The starting design is a 70-residue minibinder that lays its first and third helices against a helical face of the target, a ferritin-like diiron domain-containing protein from Piscirickettsiaceae.

Target sequence: MRYQPRMQGSVMPGSAAYPSFAHTDVATTHSRILGFLGRALSLELSAGQHYLAQASLAKFRHEIPYAQAFITLANEEFQHANQITDRMVAQGALPAGSVLAPSEASHNIVEALNSCEVREIALIQLYDEAAQFCHNMGAMEDFGLFSQLLAEEQAQLNRVRGWLAEYFEQFGQSRQPTRGFV

Starting binder: MSKKELEKEAIKLSQLTYNIQKKSIDELEDILSKGEKLLEKIKKSGGDKILYDWANRNYEEAKYAYDSKR

This is the structural model for those sequences.
């Protein structure tokens, strides 16, 4: 059995100038959606692991309600990772091995909440970009997925921000060290 | 401006960013204006770094959303 090559080495500018637009657009759209799914999976697994780390640190600091809230958030991120994996499999792909970003240490609840806020914002921005891309390309099933994940991450961020607001309200009576930032 | 007053302003800024993806361009411009003023006030007051960093994250989220819509 032999692979039949191609062709003559003739250069056909006209042929190269007329790509199959519909076929090329579908393949490019599919590839980009899989790219969004892969990036999302990595960020979701990293965020889930980070929430577990913050939960354990909160337990160590005897901040049990925060520890419970962080565990809830971690489980939500793992549910998102499962939904993303299901969608990748439905599109004929398997997740590549994810590289997880390292979890950050926190010495107090405000550091923990700040680091969680950063991760939630990153997820929201990714899902917003993915949803917009899918909508513009008419990929409505993936648009629905990314839109749902965006709404869920926004709700998670709102919860984290609510706790940050509570921290600043409560410490209105306690003195925090002046940092000399400027 | 007192530290307490700056904290109240930062909380209000954060509340304005709730569900940022649903904000109009006019709402985002208002958030950006308030955020810029707040960041300057925190910096001039001797700047609590924790408060500044939080206010700045909320401001930057609004800026991202604004840049995506305009």
């Amino acid at each position: 059995m032999r692979y039949q090559p191609r062709m003559q080495g003739s250069v056909m500018p006209g042929s190269a100038a007329y790509p199959s637009f519909a076929h090329t657009d579908v393949a490019t759209t599919h590839s980009r959606i899989l790219g969004f799914l892969g990036r999302a999976l990595s960020l979701e697994l990293s965020a889930g692991q980070h929430y577990l780390a913050q939960a354990s640190l909160a337990k160590f600091r005897h901040e049990i309600p925060y520890a419970q809230a962080f565990i809830t958030l971690a489980n939500e991120e793992f549910q998102h990772a499962n939904q993303i994996t299901d969608r990748m499999v439905a599109q004929g792909a398997l997740p590549a091995g994810s590289v997880l970003a390292p979890s950050e240490a926190s010495h107090n609840i405000v550091e923990a909440l700040n680091s969680c806020e950063v991760r939630e914002i990153a997820l929201i921005q990714l899902y917003d970009e993915a949803a917009q891309f899918c909508h513009n390309m008419g990929a409505m099933e993936d648009f629905g997925l990314f839109s749902q994940l965006l709404a869920e991450e926004q709700a998670q961020l709102n919860r984290v921000r609510g706790w940050l607001a509570e921290y600043f309200e409560q410490f209105g009576q306690s003195r925090q060290p002046t940092r000399g930032f400027v | 401006m007192s530290k307490k007053e700056l904290e109240k302003e930062a909380i209000k800024l954060s509340q304005l960013t709730y569900n940022i993806q649903k904000k109009s361009i006019d709402e985002l411009e208002d958030i950006l204006s308030k955020g810029e003023k707040l960041l300057e006030k925190i910096k001039k007051s001797g700047g609590d770094k924790i408060l500044y960093d939080w206010a700045n994250r909320n401001y930057e989220e609004a800026k991202y959303a604004y840049d995506s819509k305009r």

All structures and binding outcomes here are predictions, with no experimental measurements behind them.

Below, residues numbered above 100 belong to the target and the rest to the binder. On the binder's helix 3, I50, L51 and W54 gather around F168, while R57 and E61 form salt bridges with E117 and R161, respectively. On helix 1, I11 rests against A165 and E169, T17 hydrogen-bonds to R161, and Y18 lies against N158. Each variant is built from and compared with the best design so far, called the reference.

## Positions 43 and 50

What do K43->E and I50->V do together? Computed binding is about level, so the reference stays. Position 43, on helix 2, has no lasting target contact with either charge. The shorter valine gives up V110 but still meets F168.

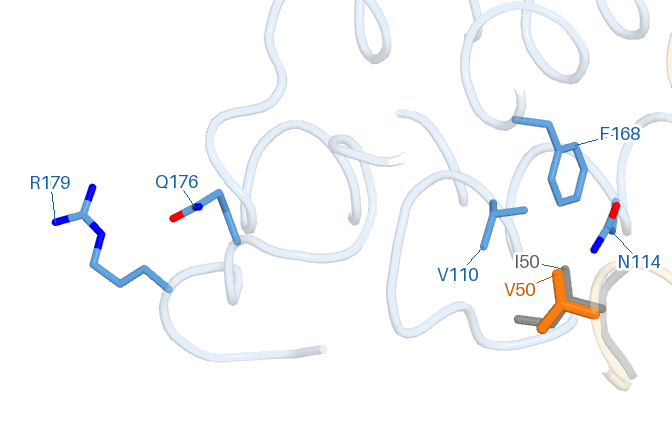
I50->V near V110 and F168, with the old side chain gray, the new one orange and target residues blue. Throughout, dashed lines are the polar contacts of just the one model drawn; the text counts only contacts that most of the models share.

## Positions 11, 21 and 48

How does the binder fare with I11->V, Q21->E and D48->F? It scores far below the reference. Beforehand, I11 touches A165 and E169, loop residue Q21 touches L150, and loop residue D48 has no regular partner. The variant cannot be placed reliably on the target, so no single change can be blamed.

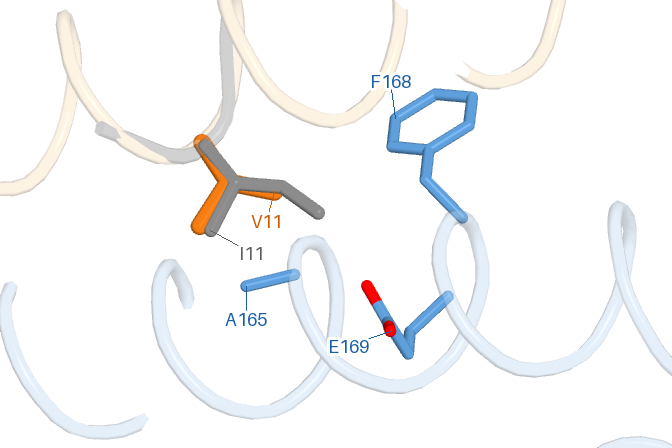
I11->V beside target residues A165, F168 and E169.

## Positions 11 and 61

What if I11->F is paired with E61->L? The modelled interaction gets much weaker, and the binding arrangement is uncertain. Leucine cannot keep the salt bridge to R161, and phenylalanine may crowd A165, but either explanation is an inference.

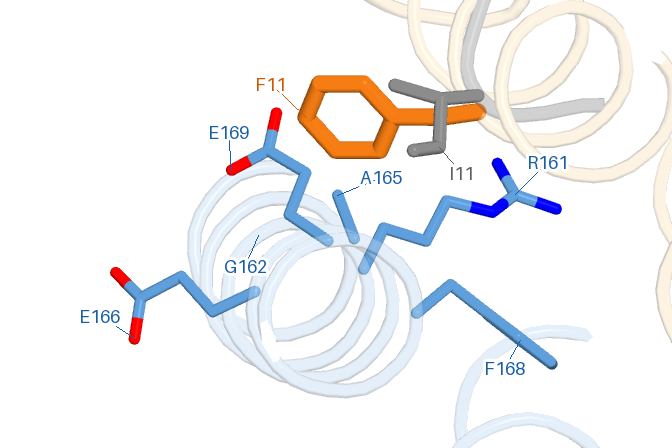
I11->F, overlaid on the earlier design's pose, near target residues A165 and E169.

## Position 68

Does S68->R, near the end of helix 3, make a difference? Computed binding goes up, and this becomes the reference. Serine has no persistent contact, whereas arginine forms a salt bridge with D128, leans on E129 and hydrogen-bonds to Q132. Its length and positive charge appear to suit this acidic patch.

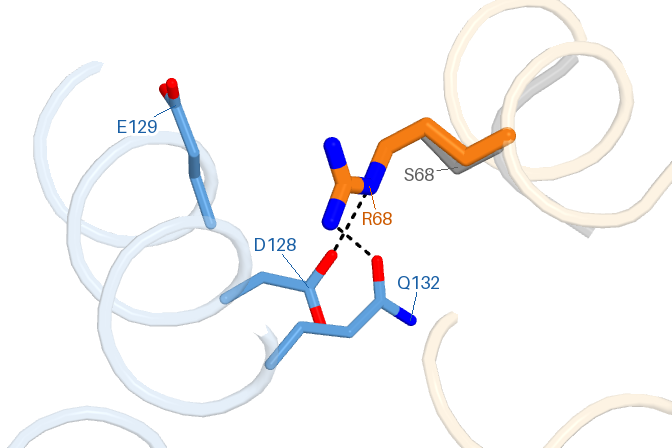
S68->R with target residues D128, E129 and Q132.

## Positions 3 and 61

What follows from K3->Q with E61->T? The variant ranks far better, and both changes are carried forward. Q3 grazes G172, where lysine had no firm contact, and T61 replaces the salt bridge to R161 with a hydrogen bond. Elsewhere, Y18 bonds to the backbone of N158, D48 pairs with R175, and the backbone of R57 bonds to R161. The smaller threonine may let the helix settle closer, though its share is not isolated.

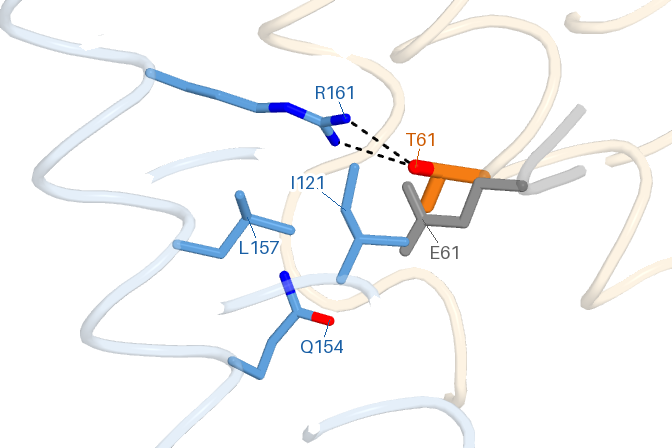
E61->T among target residues I121, Q154, L157 and R161.

## Position 14

How does S14->N on helix 1 turn out? The predicted effect is strongly negative. Serine only brushes R161, while asparagine presses against it. N19 gains a hydrogen bond to N158, but Y18 loses its bond there, and R161 loses its bond to R57 and its packing with N58. The extra bulk seems to disturb this network.

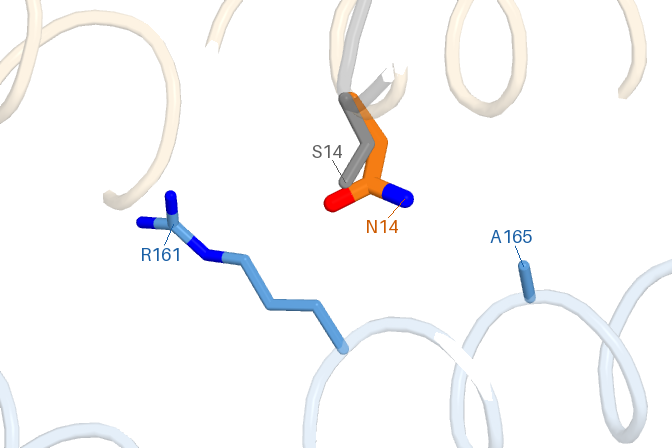
S14->N next to target residues R161 and A165.

## Positions 4 and 50

Where do K4->D and I50->Y leave the design? It ranks about the same, and neither is kept. Tyrosine retains F168 and adds hydrogen bonds to N108 and E111, while position 4 trades Q173 for a faint touch on G172. Y18 loses its bond to N158 and Y64 its packing on D128, perhaps offsetting the gains.

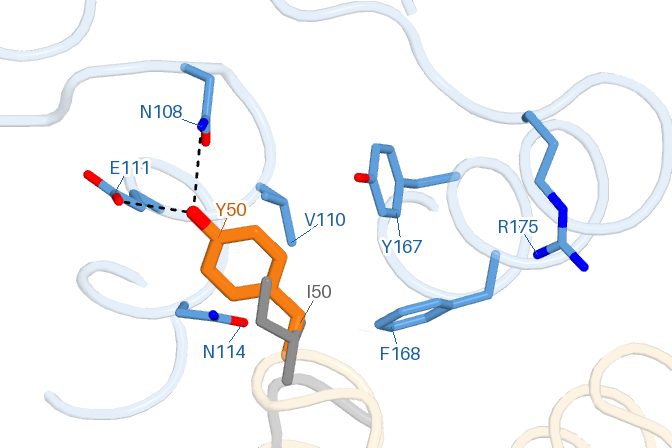
I50->Y with target residues N108, V110, E111 and F168.

## Position 7

What does E7->N do on helix 1? The modelled interaction gets stronger, giving a new reference. Glutamate simply lies against F168 and G172. Asparagine stays against F168 and hydrogen-bonds to its backbone, plausibly because an amide can donate a hydrogen bond that a carboxylate cannot.

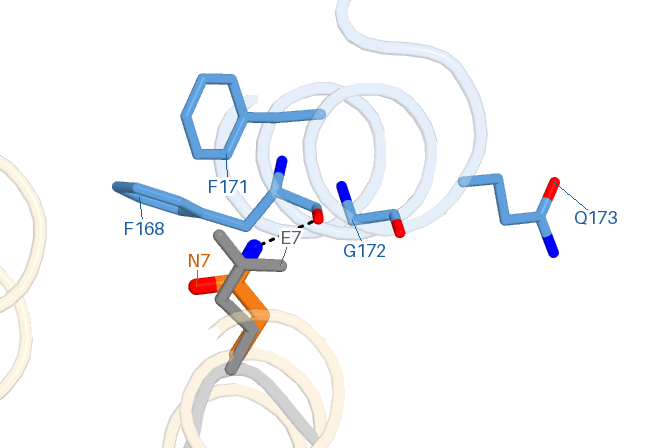
E7->N beside target residues F168 and G172.

## Positions 18, 21 and 57

What happens with Y18->Q, Q21->M and R57->L? Computed binding goes down. Q18 still touches N158 but lacks tyrosine's hydrogen bond, and M21 settles on D128. Leucine keeps some packing but gives up arginine's salt bridge to E117 and the bonds to N114 and R161. Those polar losses are a likely cost, although the three changes cannot be separated.

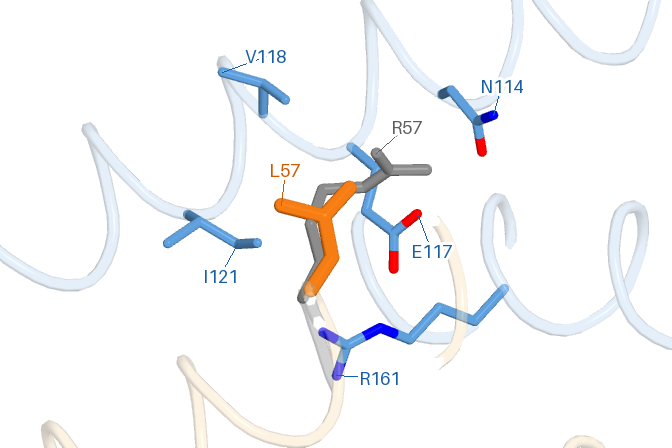
R57->L among target residues N114, E117, I121 and R161.

## Position 51

How does L51->K compare? It scores below the reference. Both side chains contact F168, and Q3 and I50 even gain packing, but the backbone bond from R57 to R161 disappears. A charged group may be less comfortable than leucine in this nonpolar cluster.

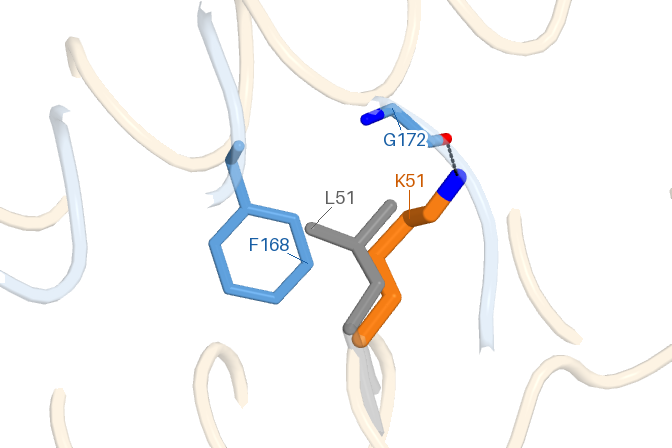
L51->K near target residues F168 and G172.

## Positions 19, 21 and 50

What comes of combining N19->D, Q21->L and I50->V? The predicted effect is positive, and all three enter the reference. Position 19 has no stable contact before or after, and position 50 stays on F168. Leucine rests against D128 and L150, which glutamine only skimmed. The backbone of Y18 gains a bond to N158, while Y64 loses one to Q125. Since I50->V appeared in a neutral variant earlier, firmer loop packing is a plausible but unproven cause.

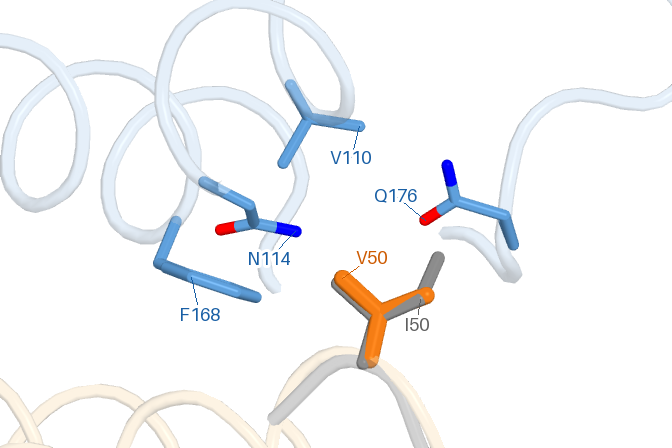
I50->V with target residues V110, N114 and F168.

## Tyrosine at position 11

What is the effect of I11->Y alone? The variant ranks far worse. Isoleucine spans A165, F168 and E169, but tyrosine keeps only A165. Contacts from Y18 to N158 and from R57 and N58 to R161 are also lost, suggesting that the large ring shifts the binder.

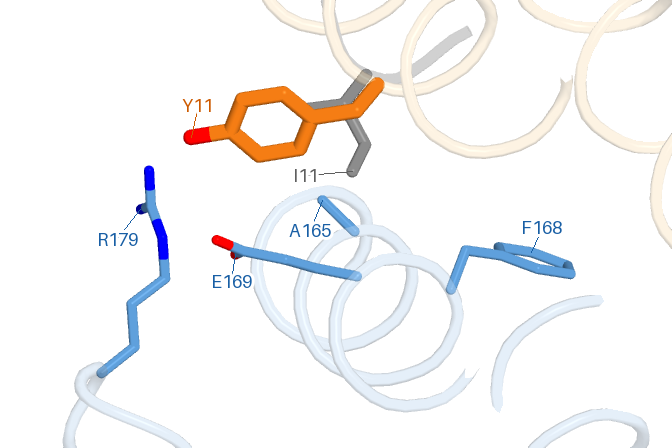
I11->Y beside target residues A165, F168 and E169.

## Glycine at position 11

And what about I11->G, which removes the side chain? Computed binding hardly moves, and the reference keeps isoleucine. Glycine just reaches A165, and a bond to N158 passes from Y18 to D19. Excess bulk here apparently costs more than missing packing.

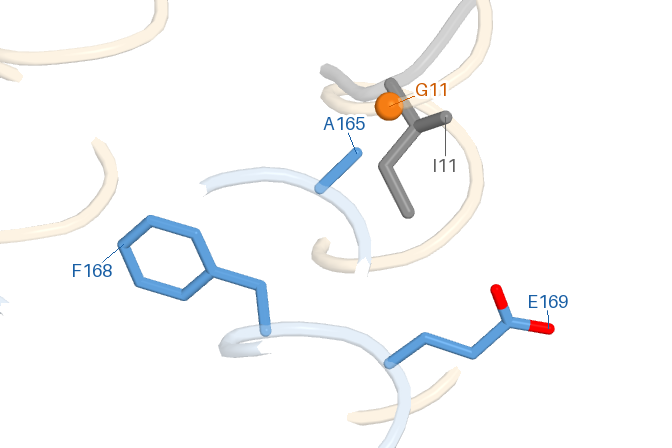
I11->G facing target residues A165, F168 and E169.

## Position 18

Does Y18->V shift the ranking? It scores about level with the reference and is not adopted. Valine still lies against N158, though without the backbone hydrogen bond, so the aromatic ring seems dispensable.

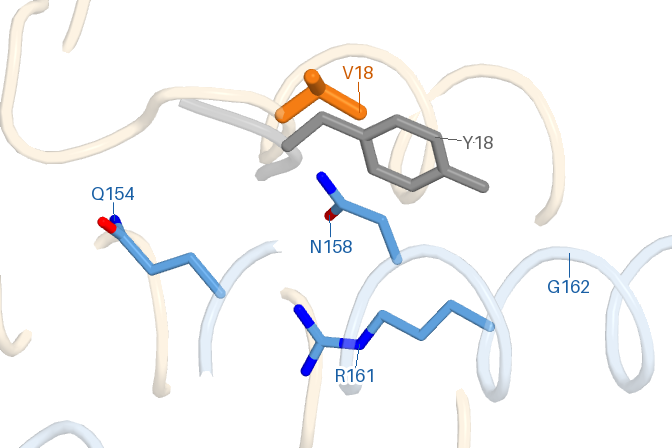
Y18->V near target residues Q154, N158 and R161.

## Positions 7 and 50

How do N7->D and V50->L play out? The predicted effect is neutral, leaving the reference in place. Aspartate exchanges the F168 contacts for a salt bridge with R175, which D48 also engages, and leucine adds V110 to its contact with F168. These gains and losses may roughly cancel.

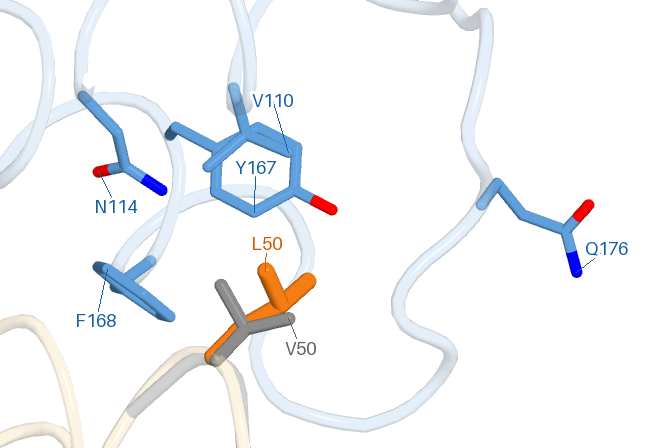
V50->L among target residues V110, Y167 and F168.

## Positions 11 and 18

What results from I11->V together with Y18->V? The modelled interaction is essentially unchanged, and the reference stands. V11 keeps A165 and E169 but loses F168, while V18 keeps its packing on N158 without the hydrogen bond. This suggests that I11->V alone does not explain the steep drop seen alongside Q21->E and D48->F, although the reference has since changed.

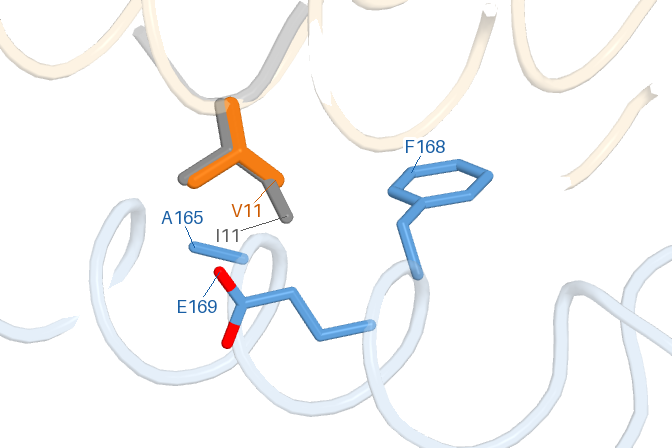
I11->V against target residues A165, F168 and E169.

## The resulting design

The best design carries K3->Q, E7->N, N19->D, Q21->L, I50->V, E61->T and S68->R. It ranks far better than the start, and its interface is predicted with confidence.

Final binder: MSQKELNKEAIKLSQLTYDILKKSIDELEDILSKGEKLLEKIKKSGGDKVLYDWANRNYETAKYAYDRKR

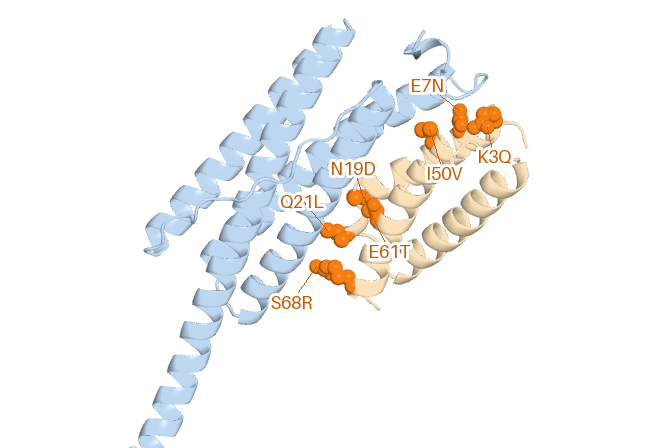
The whole final complex, with the target pale blue, the binder pale orange and side chains that differ from the start as orange spheres.

## What this target wants

The predictions favor a nonpolar cluster around the target's F168, supplied by W54, L51 and a tolerant position 50, with N7 bonding to the neighboring backbone. In the middle, they favor compact polar partners for R161 (T17, N58 and T61) and an arginine at 57 paired with E117. At the far end, they favor a long positive side chain at 68 facing D128, with Y64 and L21 packed alongside.

Position 18 accepts valine as well as tyrosine, and position 11 accepts isoleucine or something smaller. The predictions argue against an aromatic ring at 11, enlarging S14 to asparagine and placing lysine at 51. Less certainly, because other changes came with them, they also disfavor leucine at 57 or 61.